# A nanobody against a Streptomyces epimerase/dehydratase

A glutamine stood out in the modelled site, on a loop just past the end of a helix, where several nanobody residues met it. It belonged to the target, an NAD-dependent epimerase/dehydratase family protein from Streptomyces. Nothing was measured in a lab: every structure was computed, and so was each effect.

Target sequence: MLAGAPLVDVDETAPLRPDSAAAYSATKAVAEKIVLDANAPGFATVSIRPRFVWGPGSFLVEGLAADAKAGQFAWIDGGRHTTDVTFVENAVEGLVLGWQRGRPGQAYFVTDRHRVTLRDFLETQFEIYGVDAAIPDMDAETTAGEVPVPARWFLGQECTLRTDKAALELGYEPVVEYAAGLDAVRNSVAADRT

Starting nanobody: QVQLVESGGGLVQAGGSLRLSCAASGSSIGRYRVGWYRQAPGKQRDFLAVISILFFTKYADSVKGRFTISRDNAKNTAYLQMNSLKVEDTAVYYCAAESRASLEYDYWGQGTQVTVSS

Predicted starting complex, target first:
């Protein structure tokens, strides 16, 4: 995962930040560096980099919904920032193609190629999970000391990724459209409640 | 399923400080809201603090300004820094990994004793 300043149409050359203060993002950057550094004669490694994996059973989305139900969630600057998301089956497609066709030592971004504002995405998810609590809006500039770094990065910054490397080198195309992914989540939540 | 083990309790003089740890295993603590609670003998379990997945915090009024909850997901551990301890802070302290939006049960540690002497 990439951290720090807003990420607008970044490609795989964007620097990793293993020493970032945001433990979530730093942990992922360190994990990827270990995988790529292990690439050597006799050990071919490929990194597939999905963004915001979602779908039935997503612990991140379910955890955020729980936070919202508990009154521990807020929009940062209205949540209007654009983000890429990756439905779990599209992430799996990327992993399979990376295994089959990936160049050793390379990393590839994969997404749904369906950009949304973070707020539109999460409000839809929250509705599916039955969140009806009012969610406050925090101004990042006036509340900077009160907004945790992971929240500022995840909720308050654009994160959009180019997937043309995966398209050209792996033949990657999303295999599940956004609306179909939402239906899968709806069906999963309905089944759990019965 | 996550298992939680608290540590760092003990005897401390009033006005002193302790740092409690909540070490998780079996699952990533980063998946959960993490809370700290305490229970004195014969009393109900009291909420103290909670930290969200995105590090937002909330505190009970009785500990606000004295206690600080934090988490280190890389170490799979959450913490409660307790300063300016009072005799009435004497209790068994529990951490909990609180359930997702679905109908899952909360996970609790076994507890650690904190005793504040005057």
């Amino acid at each position: 995962m990439l951290a720090g300043a807003p990420l607008v149409d970044v490609d795989e050359t964007a620097p990793l930040r293993p020493d970032s203060a945001a433990a979530y993002s730093a942990t992922k950057a360190v994990a990827e560096k270990i995988v790529l550094d292990a690439n050597a004669p006799g050990f071919a490694t490929v990194s597939i980099r999905p963004r915001f994996v979602w779908g039935p059973g997503s612990f991140l989305v379910e955890g955020l919904a729980a936070d919202a139900k508990a009154g521990q969630f807020a929009w940062i600057d209205g949540g209007r920032h654009t983000t890429d998301v990756t439905f779990v089956e599209n992430a799996v497609e990327g992993l399979v193609l990376g295994w089959q066709r990936g160049r050793p030592g390379q990393a590839y971004f994969v997404t749904d190629r369906h950009r949304v504002t973070l707020r539109d995405f999460l409000e839809t998810q929250f509705e599916i999970y039955g969140v009806d609590a009012a969610i406050p809006d925090m101004d990042a500039e006036t509340t900077a000391g009160e907004v945790p770094v992971p929240a500022r990065w995840f909720l308050g910054q654009e994160c959009t990724l180019r997937t043309d490397k995966a398209a050209l080198e792996l033949g990657y195309e999303p295999v599940v459209e956004y609306a179909a992914g939402l239906d899968a989540v709806r069906n999963s939540v309905a089944a759990d409640r019965t | 399923q996550v298992q939680l083990v608290e540590s760092g309790g003990g005897l401390v003089q009033a006005g002193g400080s302790l740092r409690l740890s909540c070490a998780a295993s079996g699952s990533s603590i980063g998946r959960y809201r993490v809370g700290w609670y305490r229970q004195a003998p014969g009393k109900q379990r009291d909420f103290l603090a909670v930290i969200s997945i995105l590090f937002f915090t909330k505190y009970a009024d009785s500990v606000k300004g004295r206690f600080t909850i934090s988490r280190d997901n890389a170490k799979n551990t959450a913490y409660l820094q307790m300063n300016s301890l009072k005799v009435e802070d004497t209790a068994v302290y529990y951490c909990a990994a609180e359930s997702r939006a679905s109908l899952e049960y909360d996970y609790w540690g076994q507890g650690t004793q904190v005793t504040v002497s005057s």

Numbering runs sequentially along each chain and follows no antibody scheme. The glutamine was target Q72. On one side of it lay a helix carrying target F59, E62, G63, L64, D67 and K69, and nearby was a hydrophobic patch formed by target P148, P150, A151, F154 and L155. The binder's CDR2 spanned these features, while CDR1 and CDR3 mainly met the helix. Each trial was compared with the best design up to that point, called the working design.

## CDR2 and the hydrophobic patch

In trial 1, the CDR2 swap F56D was predicted to be unfavorable for binding. Binder F56 had rested against target P148 and A151 while making a backbone hydrogen bond to Q72. Aspartate kept that bond and added another to Q72, but gave up the nonpolar contacts, and binder L54 lost touch with target F154. The new polar contact apparently could not make up for the ring.

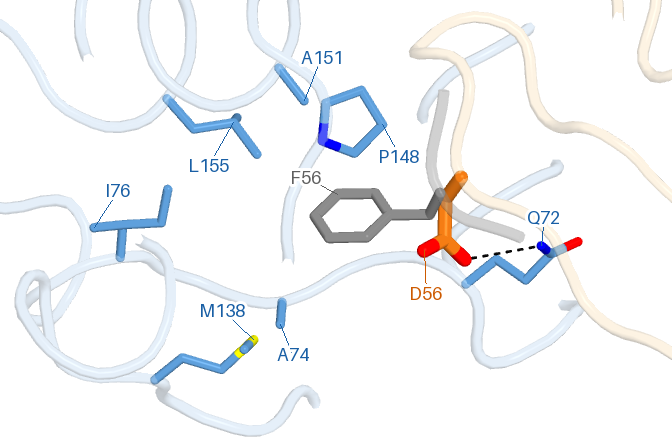
F56D is shown near target Q72, P148 and A151, with the old side chain gray, the new one orange and target residues blue. The close-ups each come from a single predicted structure, whose polar contacts are dashed; the text counts only contacts that most of the models share.

Applied together in trial 2, R31V and F55V were predicted to be severely detrimental. Binder R31, in CDR1, had leaned on target F59, and binder F55 had covered target P148 and P150. The variant had no reliable placement on the target, so its contacts could not be read. Both swaps shortened a contacting side chain, but their effects could not be separated.

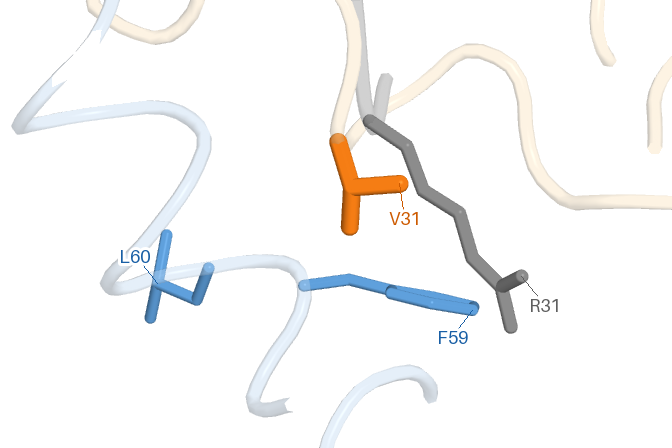
R31V is shown beside target F59 and L60.

With L54Q in trial 3, predicted binding came out far weaker than for the working design. Binder L54 had nestled among target L64, A151, F154 and L155, and with glutamine the complex could no longer be modelled with confidence. Glutamine is of similar size, so the likely trouble was burying a polar amide among hydrocarbon side chains.

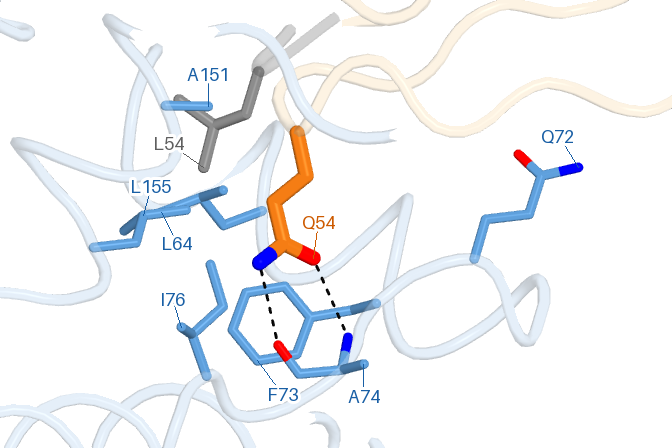
L54Q is shown among target L64, F73, A151 and L155.

## The helix face and the Q72 loop

Trial 4 entered I53Y and A101M, and predicted binding deteriorated sharply. Binder I53 had lain over target G63, with a backbone hydrogen bond to D67. Binder A101, in CDR3, had fitted against target A65, A66 and K69, with a backbone hydrogen bond to the lysine. No dependable pose emerged. Either larger side chain may have crowded the helix.

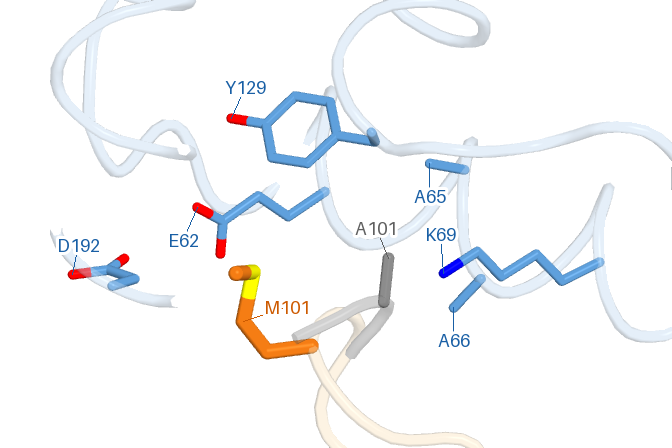
A101M is shown near target A65, A66, K69 and Y129, with the variant laid onto the earlier design's pose.

When F56V went into the binder in trial 5, predicted affinity fell. Valine preserved the backbone hydrogen bond to target Q72 but no longer touched P148 or A151. Being nonpolar was evidently not enough, and the side chain probably needed more reach.

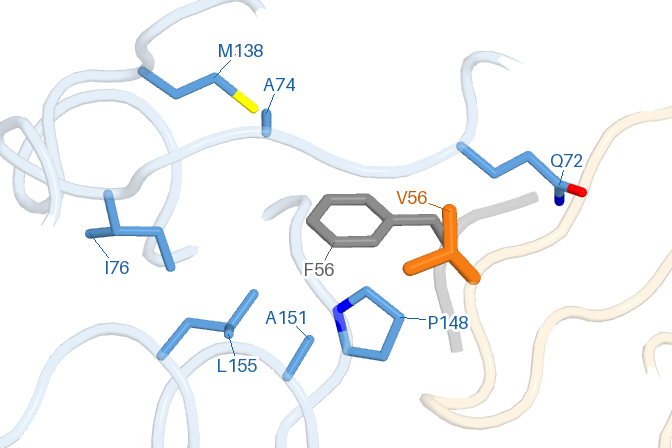
F56V is shown with target Q72, P148 and A151.

Trial 6 paired L54Y with F55Y, and the prediction was strongly unfavorable. The original binder residues had covered the patch from target L64 to P150 and L155, whereas the double tyrosine variant found no convincing position. A bulky, hydroxyl-bearing ring in the leucine's hollow was a plausible cause, although F55Y could also have contributed.

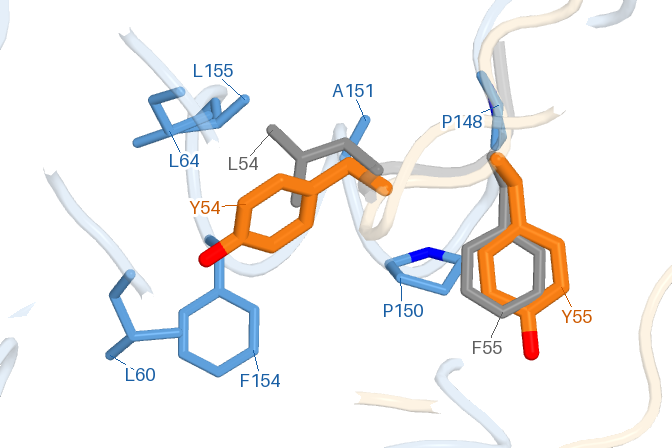
L54Y and F55Y are shown against target L64, P148, P150, F154 and L155.

Applied in trial 7, F56L was predicted to be detrimental. Leucine touched target V147 instead of P148 and A151, and the backbone hydrogen bond to Q72 disappeared. Binder I53 also lost its bond to target D67, and binder F55 its contact with P150. Although binder R100 gained a salt bridge to target D192, CDR2 as a whole seemed less well seated.

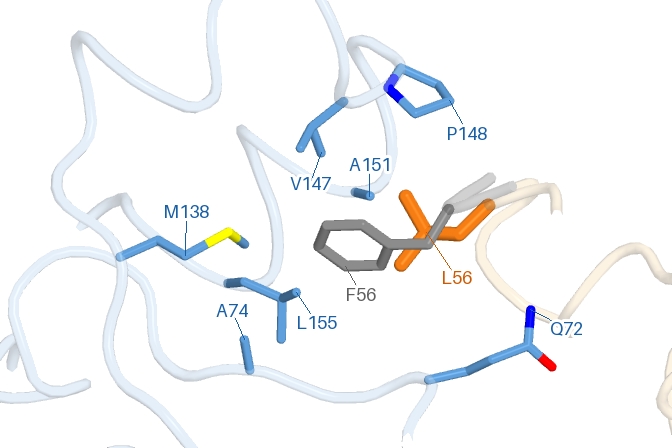
F56L is shown near target Q72, V147, P148 and A151.

With F56Y and R100Q in trial 8, predicted binding came out weaker. Tyrosine kept the ring contacts with target P148 and A151 and leaned on Q72, but lacked the backbone hydrogen bond. In CDR3, binder R100 had formed a salt bridge with target E62, while glutamine only grazed A66 and K69. Each position lost a polar interaction, and either could have mattered.

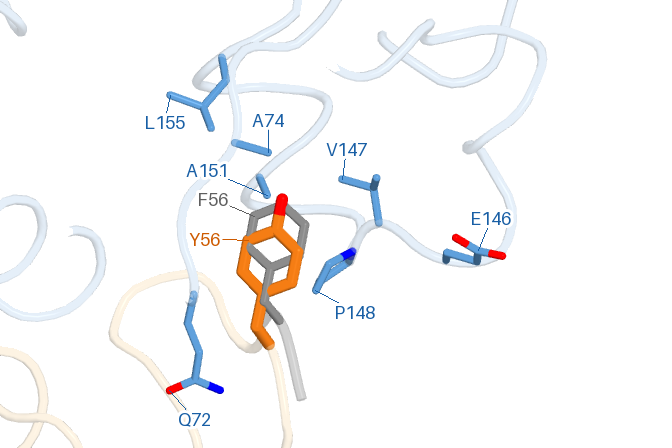
F56Y is shown with target Q72, A74, P148 and A151.

Trial 9 combined R33I and I53L, and predicted binding deteriorated greatly. Binder R33 had rested on the helix, salt-bridged to target D67 and hydrogen-bonded to Q72, while binder I53 sat over G63. The variant's pose was too uncertain to interpret. Isoleucine cannot reproduce the arginine's polar bonds, which made R33I the likelier cause, though it was not tested alone.

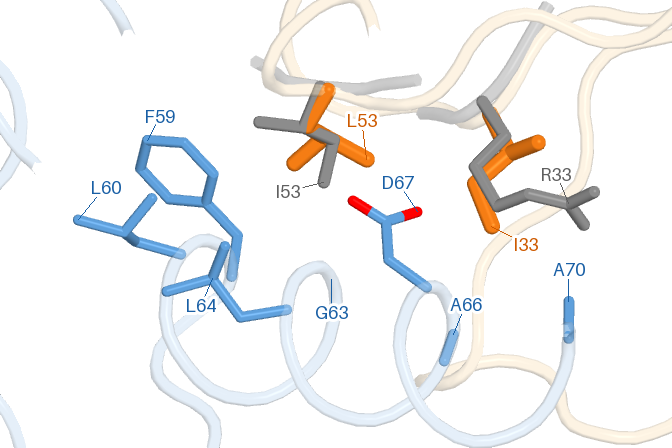
R33I and I53L are shown along the target helix near G63, A66 and D67.

When F56W was introduced in trial 10, predicted affinity rose. Tryptophan retained the backbone hydrogen bond to target Q72 and the contacts with P148 and A151, and extended onto Q72, F73, A74 and L155. Its broad, flat indole probably filled the space between loop and patch better than the smaller residues had. The salt bridge from binder R100 to target E62 was absent in this model. F56W was carried into the working design.

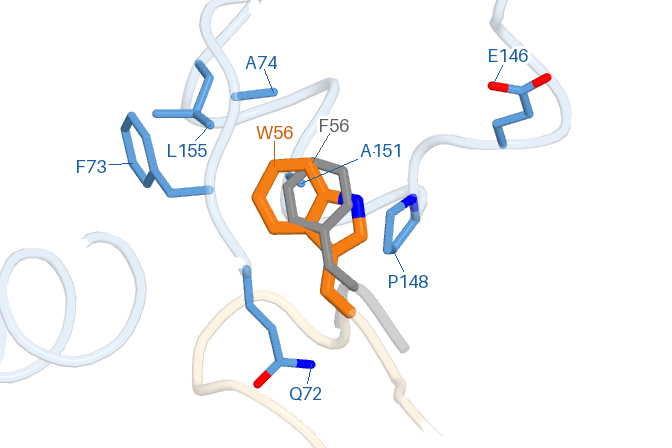
F56W is shown among target Q72, F73, A74, P148, A151 and L155.

Trial 11 brought V50K and I53T, a pair predicted to be highly unfavorable. Binder V50 had only brushed target Q72, and binder I53 had covered G63. No trustworthy pose remained to explain the result. A lysine close to binder R33 might have added crowding or repulsion, and threonine offered less nonpolar surface.

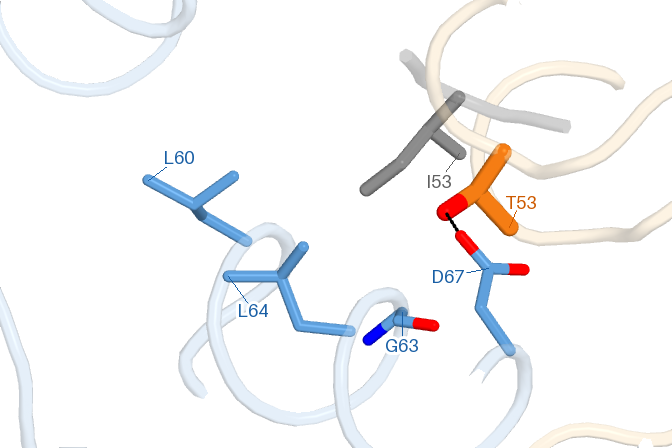
I53T is shown facing target L60, G63, L64 and D67.

Applied together in trial 12, I53L and F55D were predicted to be beneficial. Leucine spread beyond target G63 to L60, L64 and D67, with a backbone hydrogen bond to D67. Aspartate still lay against target P148 and P150, so those contacts did not require a ring. Binder S52 also reached target D67, binder L54 reached P150, and binder K58 hydrogen-bonded to the backbone of target A70. Neither swap could be credited alone, but the result pointed further toward R33I as the problem in trial 9. Both were kept.

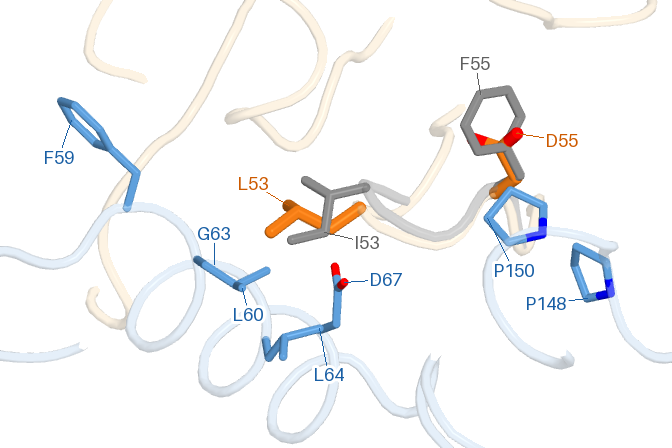
I53L and F55D are shown with target L60, G63, L64, D67, P148 and P150.

With W56L in trial 13, predicted binding came out far weaker. As in trial 7, leucine touched target V147 and lost the backbone hydrogen bond to Q72. The indole's contacts with target F73, A74, P148, A151 and L155 vanished, and binder L54 and D55 came away from P150. This suggested that the ring also helped to position its neighbors.

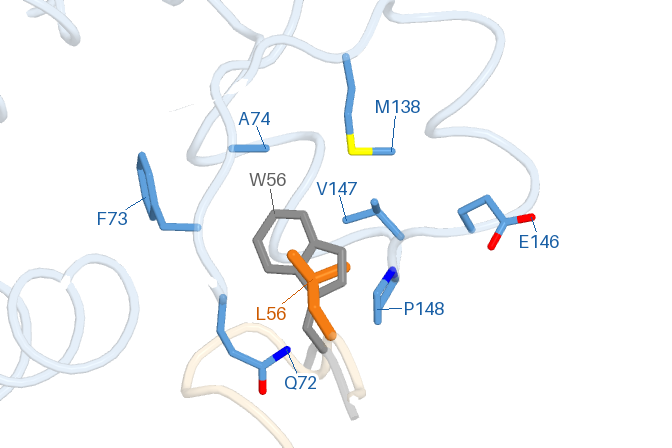
W56L is shown near target Q72, F73, A74, V147 and P148.

## CDR3 and the E62 side of the helix

Trial 14 entered G30S and R100G, and predicted binding persisted about unchanged. Binder G30 had no consistent contact, and serine merely skimmed target S25. The salt bridge from binder R100 to target E62, seen again in the working design, gave way to faint glycine contacts with E62, G63 and A66. The bridge therefore looked dispensable, unless serine was compensating. Neither swap was kept.

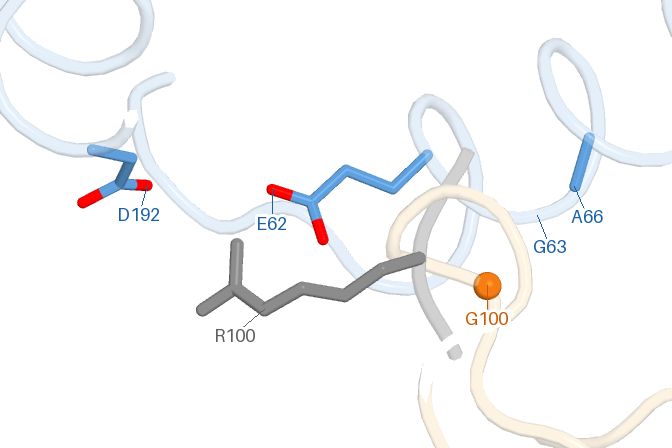
R100G is shown near target E62, G63 and A66.

When L53T and R100Y went in for trial 15, predicted affinity fell. Threonine added a hydrogen bond to target D67 but no longer reached L60 or L64, and binder K58 lost its hold on target A70 and Q72. Tyrosine lay against target E62 without a salt bridge. Since that bridge had seemed expendable, the reduced packing at binder position 53 was a plausible cause, though tyrosine's bulk could not be excluded.

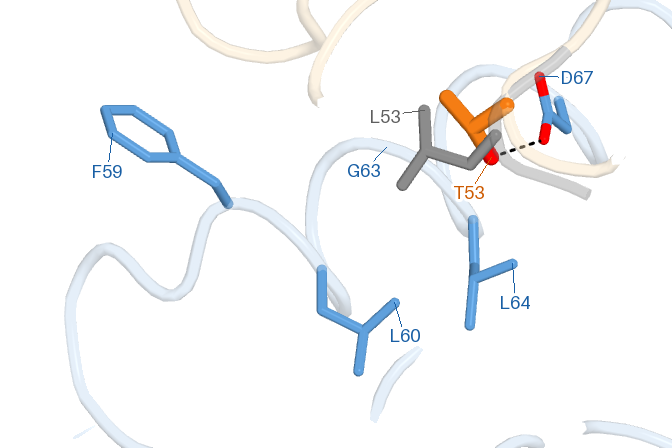
L53T is shown with target L60, G63, L64 and D67.

Trial 16 paired R100G with S102N, and the prediction was favorable. Glycine again traded the salt bridge for light contact with target E62, G63 and A66. Asparagine just reached target K69, where binder S102 had made no regular contact. Between them, binder A101 gained contacts with target E62 and Y129, perhaps because the loop could settle closer. The contrast with trial 14 suggested a role for S102N, but it was never tried alone. Both swaps were kept.

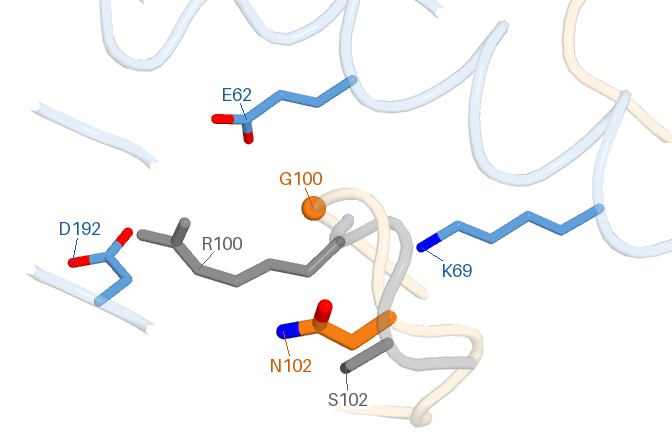
R100G and S102N are shown near target E62, K69 and D192.

## The whole interface

The best design carried I53L, F55D, F56W, R100G and S102N. It was predicted to bind far better than the starting nanobody, with a confidently modelled interface.

Final nanobody: QVQLVESGGGLVQAGGSLRLSCAASGSSIGRYRVGWYRQAPGKQRDFLAVISLLDWTKYADSVKGRFTISRDNAKNTAYLQMNSLKVEDTAVYYCAAESGANLEYDYWGQGTQVTVSS

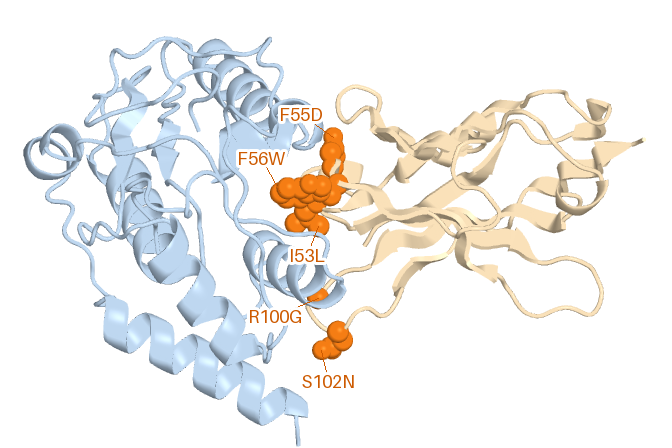
The whole final complex is shown with the target pale blue, the binder pale orange and the side chains that differ from the start as orange spheres.

The predictions favored a hydrophobic CDR2 core. Binder position 56 did best with tryptophan, spanning the target's Q72 loop and P148, A151 and L155 while keeping its backbone hydrogen bond. Position 54 suited leucine, buried against target L64, F154 and L155. Leucine also suited position 53, over target L60 and G63, while position 55 accepted aspartate beside the prolines.

Around that core, the favored designs retained binder R33 against target D67 and Q72, R31 against F59, and a small A101 against the helix, although these positions were changed only in paired swaps. Binder position 100 did not need a positive charge. The predictions argued against small or aliphatic residues at position 56, a polar residue at 54 and, less certainly, threonine at 53. Extra hydrogen bonds did not compensate where nonpolar packing had been lost.